Student: How does an antibody grip a helical surface crowded with arginines and lysines, yet interrupted by acidic and hydrophobic side chains? That is the problem posed by this site on a TROVE domain-containing protein from a Chloroflexota bacterium.

The target sequence is: MSAKPSVEDTQPMKATPDPLPIIESLWSEKHPGQSEINLRGLLPAAKARGDQTYLAELLTVISRSLTMQGKTKIARKSLSTVERLLTTDMPRVRVMYLIERGRVFANSNEPSKASILWRSAWKVARDLGEQELANQAAQLHATLKKERPDIRDTHNPRDTGGLKSSAVAG

The starting antibody Fv is: VH: EVQLVESGGGLVQPGGSLRLSCAASGFSFSLYFIHWVRQAPGKGLEWVGALGGSSYAFYNSNLKSRFTISRDTSKNTVYLQMNSLRAEDTAVYYCARGGEGDDLLIPAYWGQGTLVTVSS VL: DIQMTQSPSSLSASVGDRVTITCRASESINKDLSWYQQKPGKAPKLLIYNANTLQSGVPSRFSGSGSGTDFTLTISSLQPEDFATYYCKQGSELPFTFGQGTKVEIK

Here is the predicted structure of the unmutated complex.
């Protein structure tokens, strides 16, 4: 398991199950169908652990894999489960959720809604110090604006510049 | 149950300022879009703006940047700061929460409103 | 801004009548159309979103149809509690905009 941390080396006091994989290590943009299969394979283990944050993150990336395959109806169902799991204690997963809800809107010919969600996701990610998620949201928004420069998706008088992913403090 | 309660309305002179509050209960506003919508007496509805769970707000450009939407997460409260008020800003101001899925950006659950009167 | 035009501006109807209200957008909004009911002194109440999806708790006598620019709200059998003003709203582009309203009166 190339992404598996050496949890047993750091917690030798009693037998523990294998650590759950890093979810993004199972994601491949080039192979969304195979990614879906691999990610769904983790659902029983994730549910058994009772880690609601991990489960919500997993379902979010499953939704991404479904959306990238054009299976937006099924992607919406996965996101509906995420919505029921989200709490204020899961701010990173909420950013991921907004990104994927926006992706569903974009793939459903609702680009103004996608732009609204990706701009919101970018700001939340920046406020959290989540540099990679802020970069993802900014890139998605920039790509959308390049493809659809006619979108009327903002009028914020205080928003005078483009989305900046590198402004996240370390 | 979802509840939103607006407050802070009242009589204010032209050119003045007023801050409205929208206190949420039964849900955390940080998970939802919160809208401000106003209605002048005897008139229709006008969308003022929305806040999407962060400090990033979206505004109706026809209100010429005189309004600012903000929040206080610790109080589960969204604010509408109104500056340089004019008689045409006289209205009942509603806050409304969006839905969770396909209706995420749709004002679905409304407070009862607070009246702002701008008059000499 | 996308202009939303409702017809008629007002109508009179009897309990049991079928009532139809139309809403026209100045440019395509796909299915991003909501219908609201508002009674005097009360906040608007969401009835329908995405043109034809009934909000939870709304009676089935309410229905919506249309896409693109032309939309219809139908009340299949008007009830006494349905006398109100009805508004459509587009959610396709900012700023979100409402129709001017249709007042439904008894008799």
């Amino acid at each position: 398991m190339s992404a598996k941390p050496s949890v047993e080396d750091t917690q030798p006091m009693k037998a523990t199950p294998d650590p759950l994989p890093i979810i993004e290590s199972l994601w491949s943009e080039k192979h969304p169908g195979q990614s879906e299969i691999n990610l769904r394979g983790l659902l029983p283990a994730a549910k058994a652990r009772g880690d609601q944050t991990y489960l919500a993150e997993l379902l979010t990336v499953i939704s991404r894999s479904l959306t990238m395959q054009g299976k937006t109806k099924i992607a919406r169902k996965s996101l509906s489960t995420v919505e029921r799991l989200l709490t204020t204690d899961m701010p990173r997963v909420r950013v991921m959720y907004l990104i994927e809800r926006g992706r569903v809107f974009a793939n459903s010919n609702e680009p103004s809604k996608a732009s609204i969600l990706w701009r919101s996701a970018w700001k939340v990610a920046r406020d959290l110090g989540e540099q990679e998620l802020a970069n993802q949201a900014a890139q998605l928004h920039a790509t959308l604006k390049k493809e659809r420069p006619d979108i009327r998706d903002t009028h914020n008088p205080r928003d005078t510049g483009g989305l900046k992913s590198s402004a996240v403090a370390g | 149950e979802v509840q939103l309660v607006e407050s802070g309305g009242g009589l204010v002179q032209p050119g003045g300022s007023l801050r409205l509050s929208c206190a949420a209960s039964g849900f955390s506003f940080s998970l939802y879009f919160i809208h401000w919508v106003r209605q002048a007496p005897g008139k229709g509805l006008e969308w003022v703006g929305a806040l999407g769970g962060s400090s990033y707000a979206f505004y109706n450009s026809n209100l010429k940047s005189r309004f600012t939407i903000s929040r206080d997460t610790s109080k589960n409260t969204v604010y509408l700061q109104m500056n340089s008020l004019r008689a045409e800003d006289t209205a009942v101001y509603y806050c409304a929460r969006g839905g969770e899925g396909d209706d995420l950006l749709i004002p679905a659950y409304w407070g009862q409103g607070t009246l702002v009167t701008v008059s000499s | 801004d996308i202009q939303m035009t409702q017809s008629p501006s007002s109508l009179s109807a009897s309990v049991g009548d079928r009532v139809t209200i139309t809403c026209r957008a100045s440019e395509s909004i796909n299915k991003d159309l909501s219908w609201y009911q508002q009674k005097p002194g009360k906040a608007p109440k969401l009835l329908i979103y995405n043109a034809n999806t009934l909000q939870s708790g709304v009676p089935s006598r309410f229905s919506g149809s249309g896409s693109g620019t032309d939309f219809t709200l139908t009340i299949s059998s008007l009830q006494p509690e349905d006398f109100a003003t009805y508004y459509c709203k587009q959610g396709s582009e900012l700023p979100f905009t409402f129709g001017q309203g249709t007042k439904v009166e008894i008799k």

Tutor: It has to match charge and shape locally, patch by patch. All structures and binding effects here are computed, not measured. Residues are numbered sequentially along each chain, rather than by an antibody scheme, and each variant is built on the running best and compared with it.

Student: Heavy-chain S54, in CDR-H2, rests against the target's V124. What does S54N do?

Tutor: The predicted effect is strongly negative, and the variant has no reliable pose. The larger amide may not fit so close to the target helix.

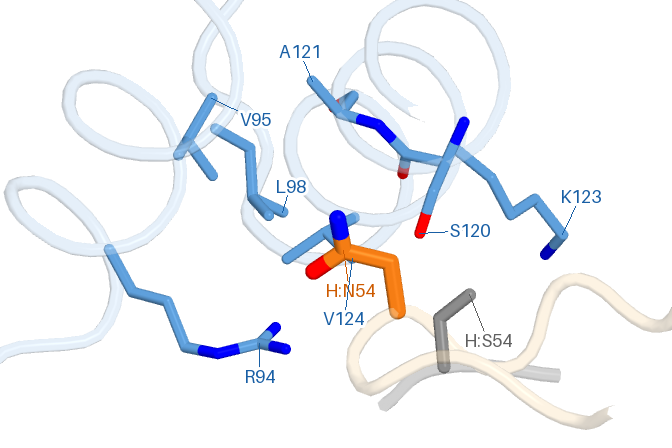
Heavy-chain S54N is laid onto the earlier design's pose near target S120, K123 and V124, with the old side chain gray, the new one orange and target residues blue. In every panel, a dashed line is a polar contact in that particular model; a bond that most other predictions lack is treated as absent in the text.

Student: Light-chain G91, in CDR-L3, only grazes the target's K113. How about G91Q?

Tutor: This is a far poorer predicted binder, with no dependable placement on the target. A side chain as long as glutamine's probably lacks room here.

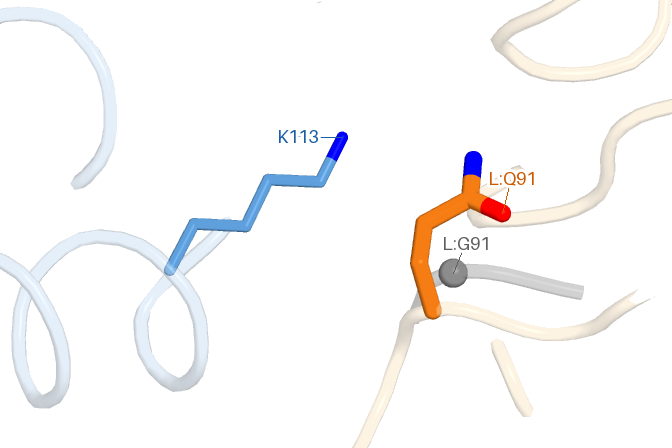
Light-chain G91Q is shown with target K113.

Student: Heavy-chain F58, in CDR-H2, lies against target I116 and R119. What happens with F58V?

Tutor: It is predicted to impair binding severely, and the pose becomes uncertain. Valine is still hydrophobic, but likely too short to cover both the isoleucine and the arginine's hydrocarbon stem as the ring does.

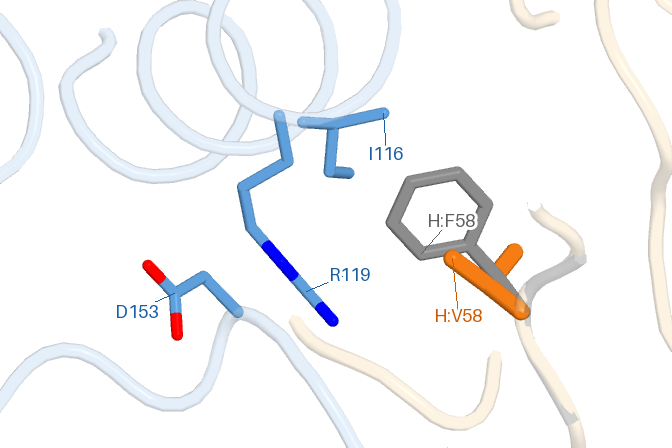
Heavy-chain F58V is laid onto the earlier design's pose beside target I116, R119 and D153.

Student: Light-chain D32, in CDR-L1, forms a salt bridge with target K113 but sits near the like-charged E110. And D32V?

Tutor: That is predicted to be very harmful, leaving no trustworthy pose. Valine removes attraction and repulsion together, so the pairing with K113 seems to matter more than the closeness to E110.

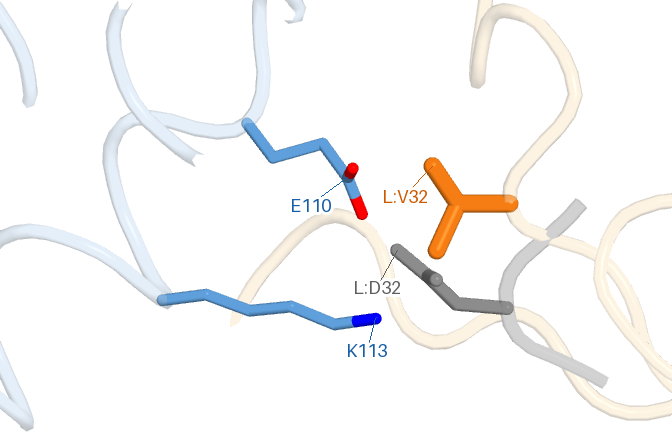
Light-chain D32V is shown with target E110 and K113.

Student: In CDR-H3, heavy-chain G101 brushes target E83 and R101. How does G101Q fare?

Tutor: Its predicted effect is sharply negative, and no convincing complex emerges. The loop may need glycine's small size or its backbone freedom.

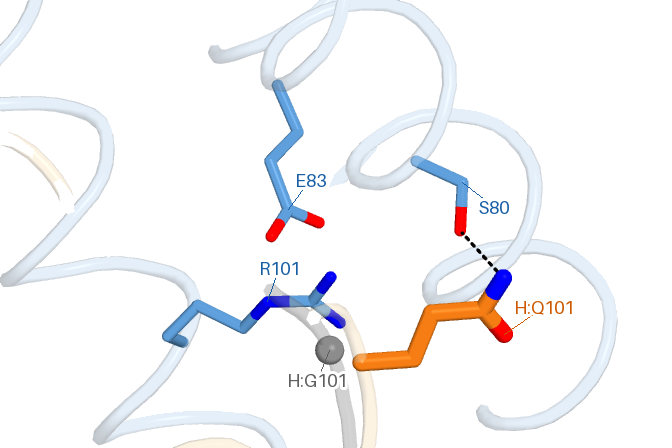
Heavy-chain G101Q is shown with target S80, E83 and R101.

Student: Light-chain S92, in CDR-L3, makes only faint contact with target S112. What about S92R?

Tutor: It is a better predicted binder and becomes the running best. The arginine forms a salt bridge with target E110 and hydrogen-bonds to N109, including its backbone, while its own backbone bonds to S112. Reaching this polar loop probably outweighs having target R148 nearby. Elsewhere, heavy-chain G101 gains a backbone hydrogen bond to target E83, heavy-chain E100 loses its backbone bond to target Y97, and heavy-chain D102 loses its salt bridge to target R101.

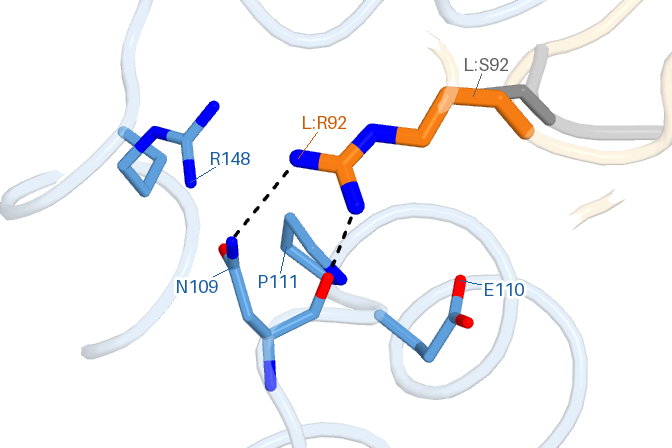
Light-chain S92R is shown with target N109, E110, P111 and R148.

Student: Heavy-chain D102, in CDR-H3, now pairs with target R76. What does D102S do?

Tutor: Predicted binding is badly impaired, with no settled pose. Serine is polar but uncharged, which suggests that this basic patch needs a negative partner.

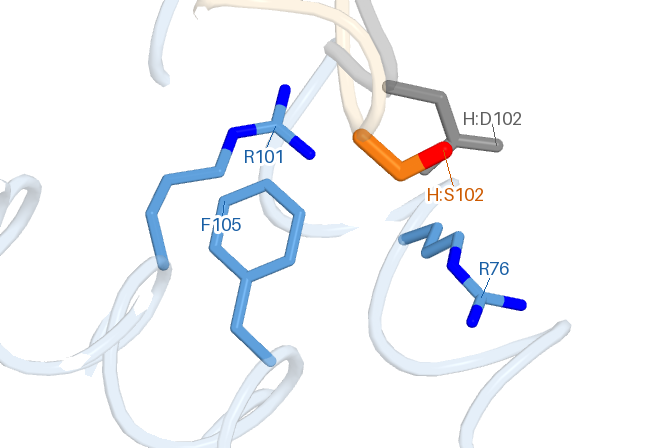
Heavy-chain D102S is shown with target R76, R101 and F105.

Student: Heavy-chain L31, in CDR-H1, nestles against target T87 and T88. How about L31Y?

Tutor: The variant is a much poorer predicted binder. The tyrosine leans on target L86 and R94 instead. Perhaps the ring cannot sit where leucine fits against the threonines, though the contacts alone don't explain so large a drop.

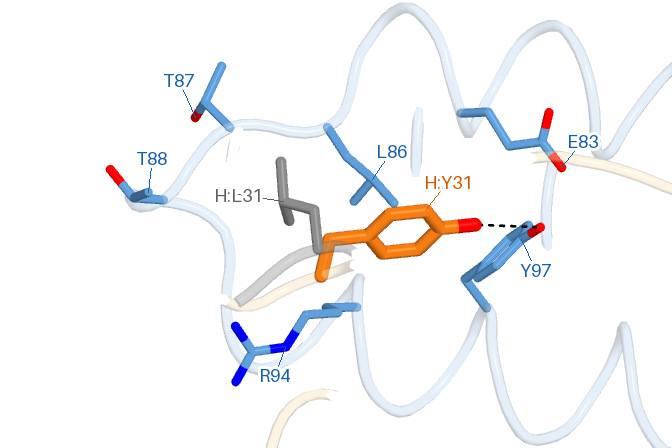
Heavy-chain L31Y is shown with target L86, T87, T88 and R94.

Student: Heavy-chain L105, in CDR-H3, presses on target K113, I116 and L117. And L105N?

Tutor: It is predicted to be highly harmful, and its placement is unreliable. Asparagine is close to leucine in size, so the likely trouble is a polar amide facing a hydrophobic patch.

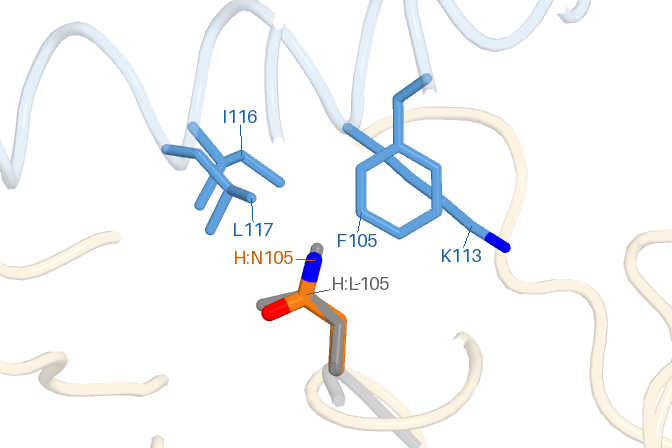
Heavy-chain L105N is laid onto the earlier design's pose beside target K113, I116 and L117.

Student: Heavy-chain Y56, in CDR-H2, hydrogen-bonds to target R119 and D159, and lies against them as well as W122 and K123. What happens with Y56D?

Tutor: The predicted effect is positive, so the replacement joins light-chain S92R in the running best. The aspartate forms a salt bridge with target R119 and still touches K123. Between these basic side chains, a complementary charge appears to be worth more than the ring's broader coverage.

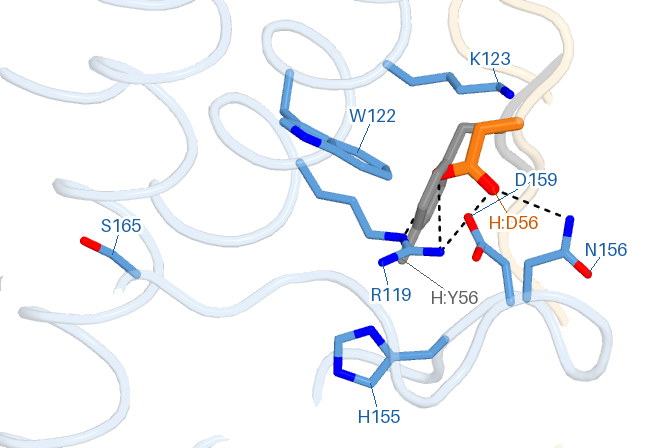
Heavy-chain Y56D is shown with target R119, W122, K123 and D159.

Student: The backbone of heavy-chain G52, in CDR-H2, now hydrogen-bonds to target R94. What about G52K?

Tutor: This is a far poorer predicted binder, and it cannot be placed with any certainty. Lysine plausibly crowds a close backbone approach, and it brings positive charge toward an arginine.

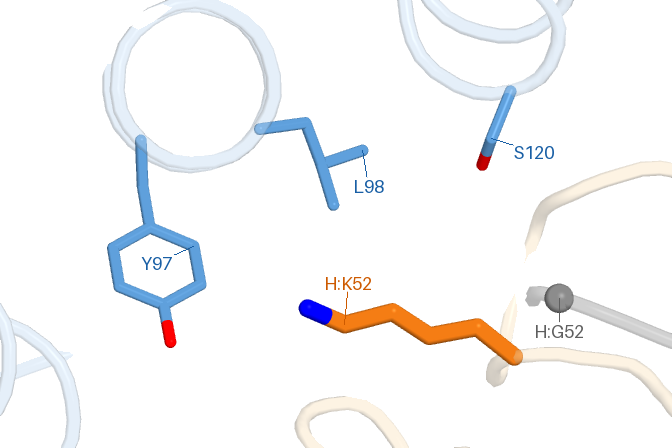
Heavy-chain G52K is shown with target Y97, L98 and S120.

Student: Heavy-chain E100, in CDR-H3, is just within reach of target E83. How does E100T fare?

Tutor: It is predicted to improve binding and is carried forward. The threonine's backbone hydrogen-bonds to target Y97, a contact this position had at the start. Since that bond doesn't use the side chain, the gain may come from removing an acid near E83 and letting the loop settle.

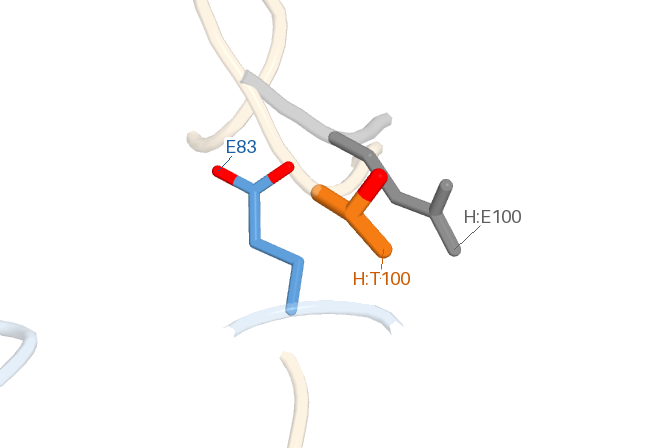
Heavy-chain E100T is shown with target E83.

Student: Next door, heavy-chain G101 lightly touches target E83, Y97, R101 and F105. What does G101K do?

Tutor: The predicted effect is strongly negative. The lysine's backbone bonds to target R101, but the pose shifts. Heavy-chain D102 trades its salt bridge with target R76 for simple packing, heavy-chain L31 leaves target T88, and heavy-chain D103 meets target F105 and K113. Together with glutamine's result, this suggests that long side chains upset the loop here, charged or not.

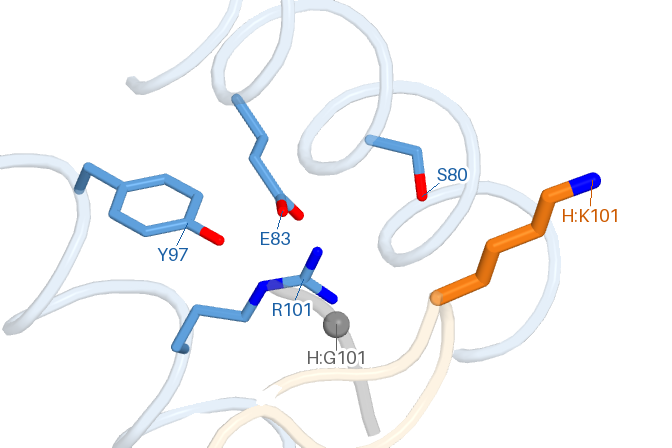
Heavy-chain G101K is shown with target E83, Y97 and R101.

Student: Heavy-chain F33, in CDR-H1, sits against target I116 and L117. And F33Y?

Tutor: It is predicted to impair binding, though less drastically. The tyrosine keeps L117 and hydrogen-bonds to target S120, but gives up I116. Heavy-chain S54 loses a hydrogen bond to target D127, heavy-chain S55 gains a backbone bond to target K123, and heavy-chain L31 moves from target T88 to L86. Accommodating the hydroxyl seems to cost more than its bond returns.

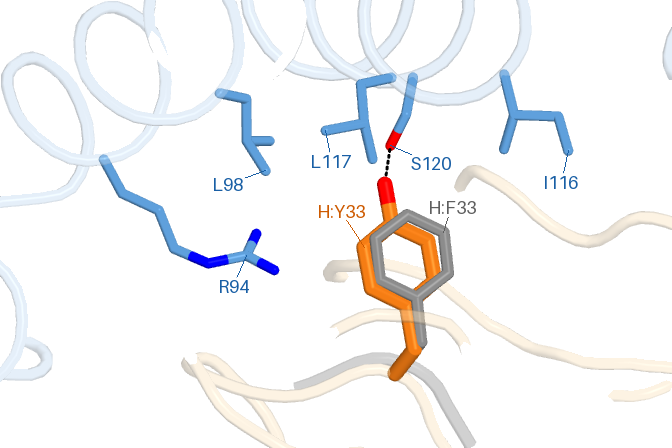
Heavy-chain F33Y is shown with target I116, L117 and S120.

Student: Light-chain G91 still only skims target K113. What about G91A?

Tutor: It is predicted to be harmless, with about the same outcome, and the running best keeps glycine. Alanine makes the same faint contact. There is apparently room for a methyl group, though not for glutamine.

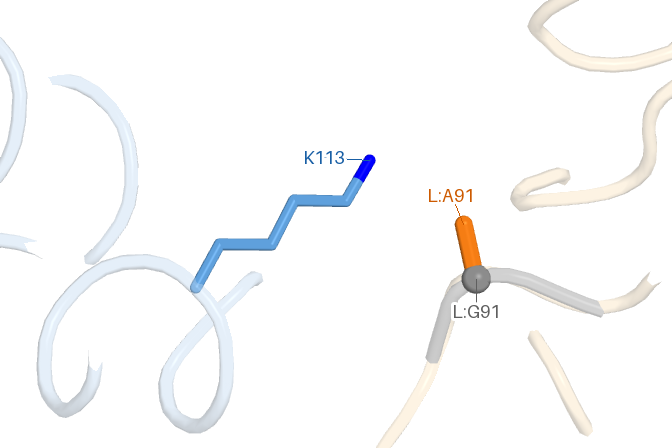
Light-chain G91A is shown with target K113, with the old binder laid onto the new pose.

Student: Which design comes out best overall?

Tutor: The one combining light-chain S92R with heavy-chain Y56D and E100T. It is a far better predicted binder than the start, and its modelled interface is confident.

Its sequence is: VH: EVQLVESGGGLVQPGGSLRLSCAASGFSFSLYFIHWVRQAPGKGLEWVGALGGSSDAFYNSNLKSRFTISRDTSKNTVYLQMNSLRAEDTAVYYCARGGTGDDLLIPAYWGQGTLVTVSS VL: DIQMTQSPSSLSASVGDRVTITCRASESINKDLSWYQQKPGKAPKLLIYNANTLQSGVPSRFSGSGSGTDFTLTISSLQPEDFATYYCKQGRELPFTFGQGTKVEIK

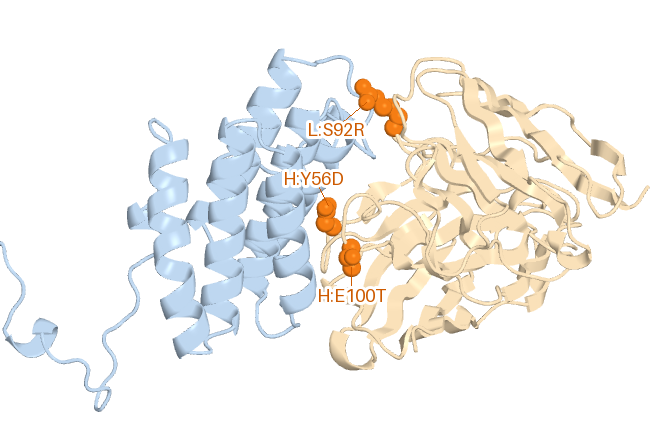
The whole final complex is shown with the target pale blue, the binder pale orange and the side chains that differ from the start as orange spheres.

Student: So what does this target want from a binder?

Tutor: The predictions favor a hydrophobic center ringed by locally matched charges. Heavy-chain F33, F58, L104 and L105 and light-chain L94 cover the target's I116 and L117 patch. Of those varied, heavy-chain 33 prefers a ring without a hydroxyl, 58 a large side chain and 105 a nonpolar one. Heavy-chain L31 suits target T87 and T88 better than tyrosine does.

Around that center, they favor aspartates at heavy-chain 56 for target R119, at heavy-chain 102 for target R76 and R101, and at light-chain 32 for target K113. The charges reverse at target E110, which takes arginine at light-chain 92, and near target E83, neutral threonine is preferred to glutamate at heavy-chain 100.

Close approaches favor small residues: glycine at heavy-chain 52 and 101, serine at heavy-chain 54, and glycine or alanine at light-chain 91. The changes to avoid, by these predictions, are adding bulk at those spots, removing the paired aspartates, and shrinking the hydrophobic center or making it polar.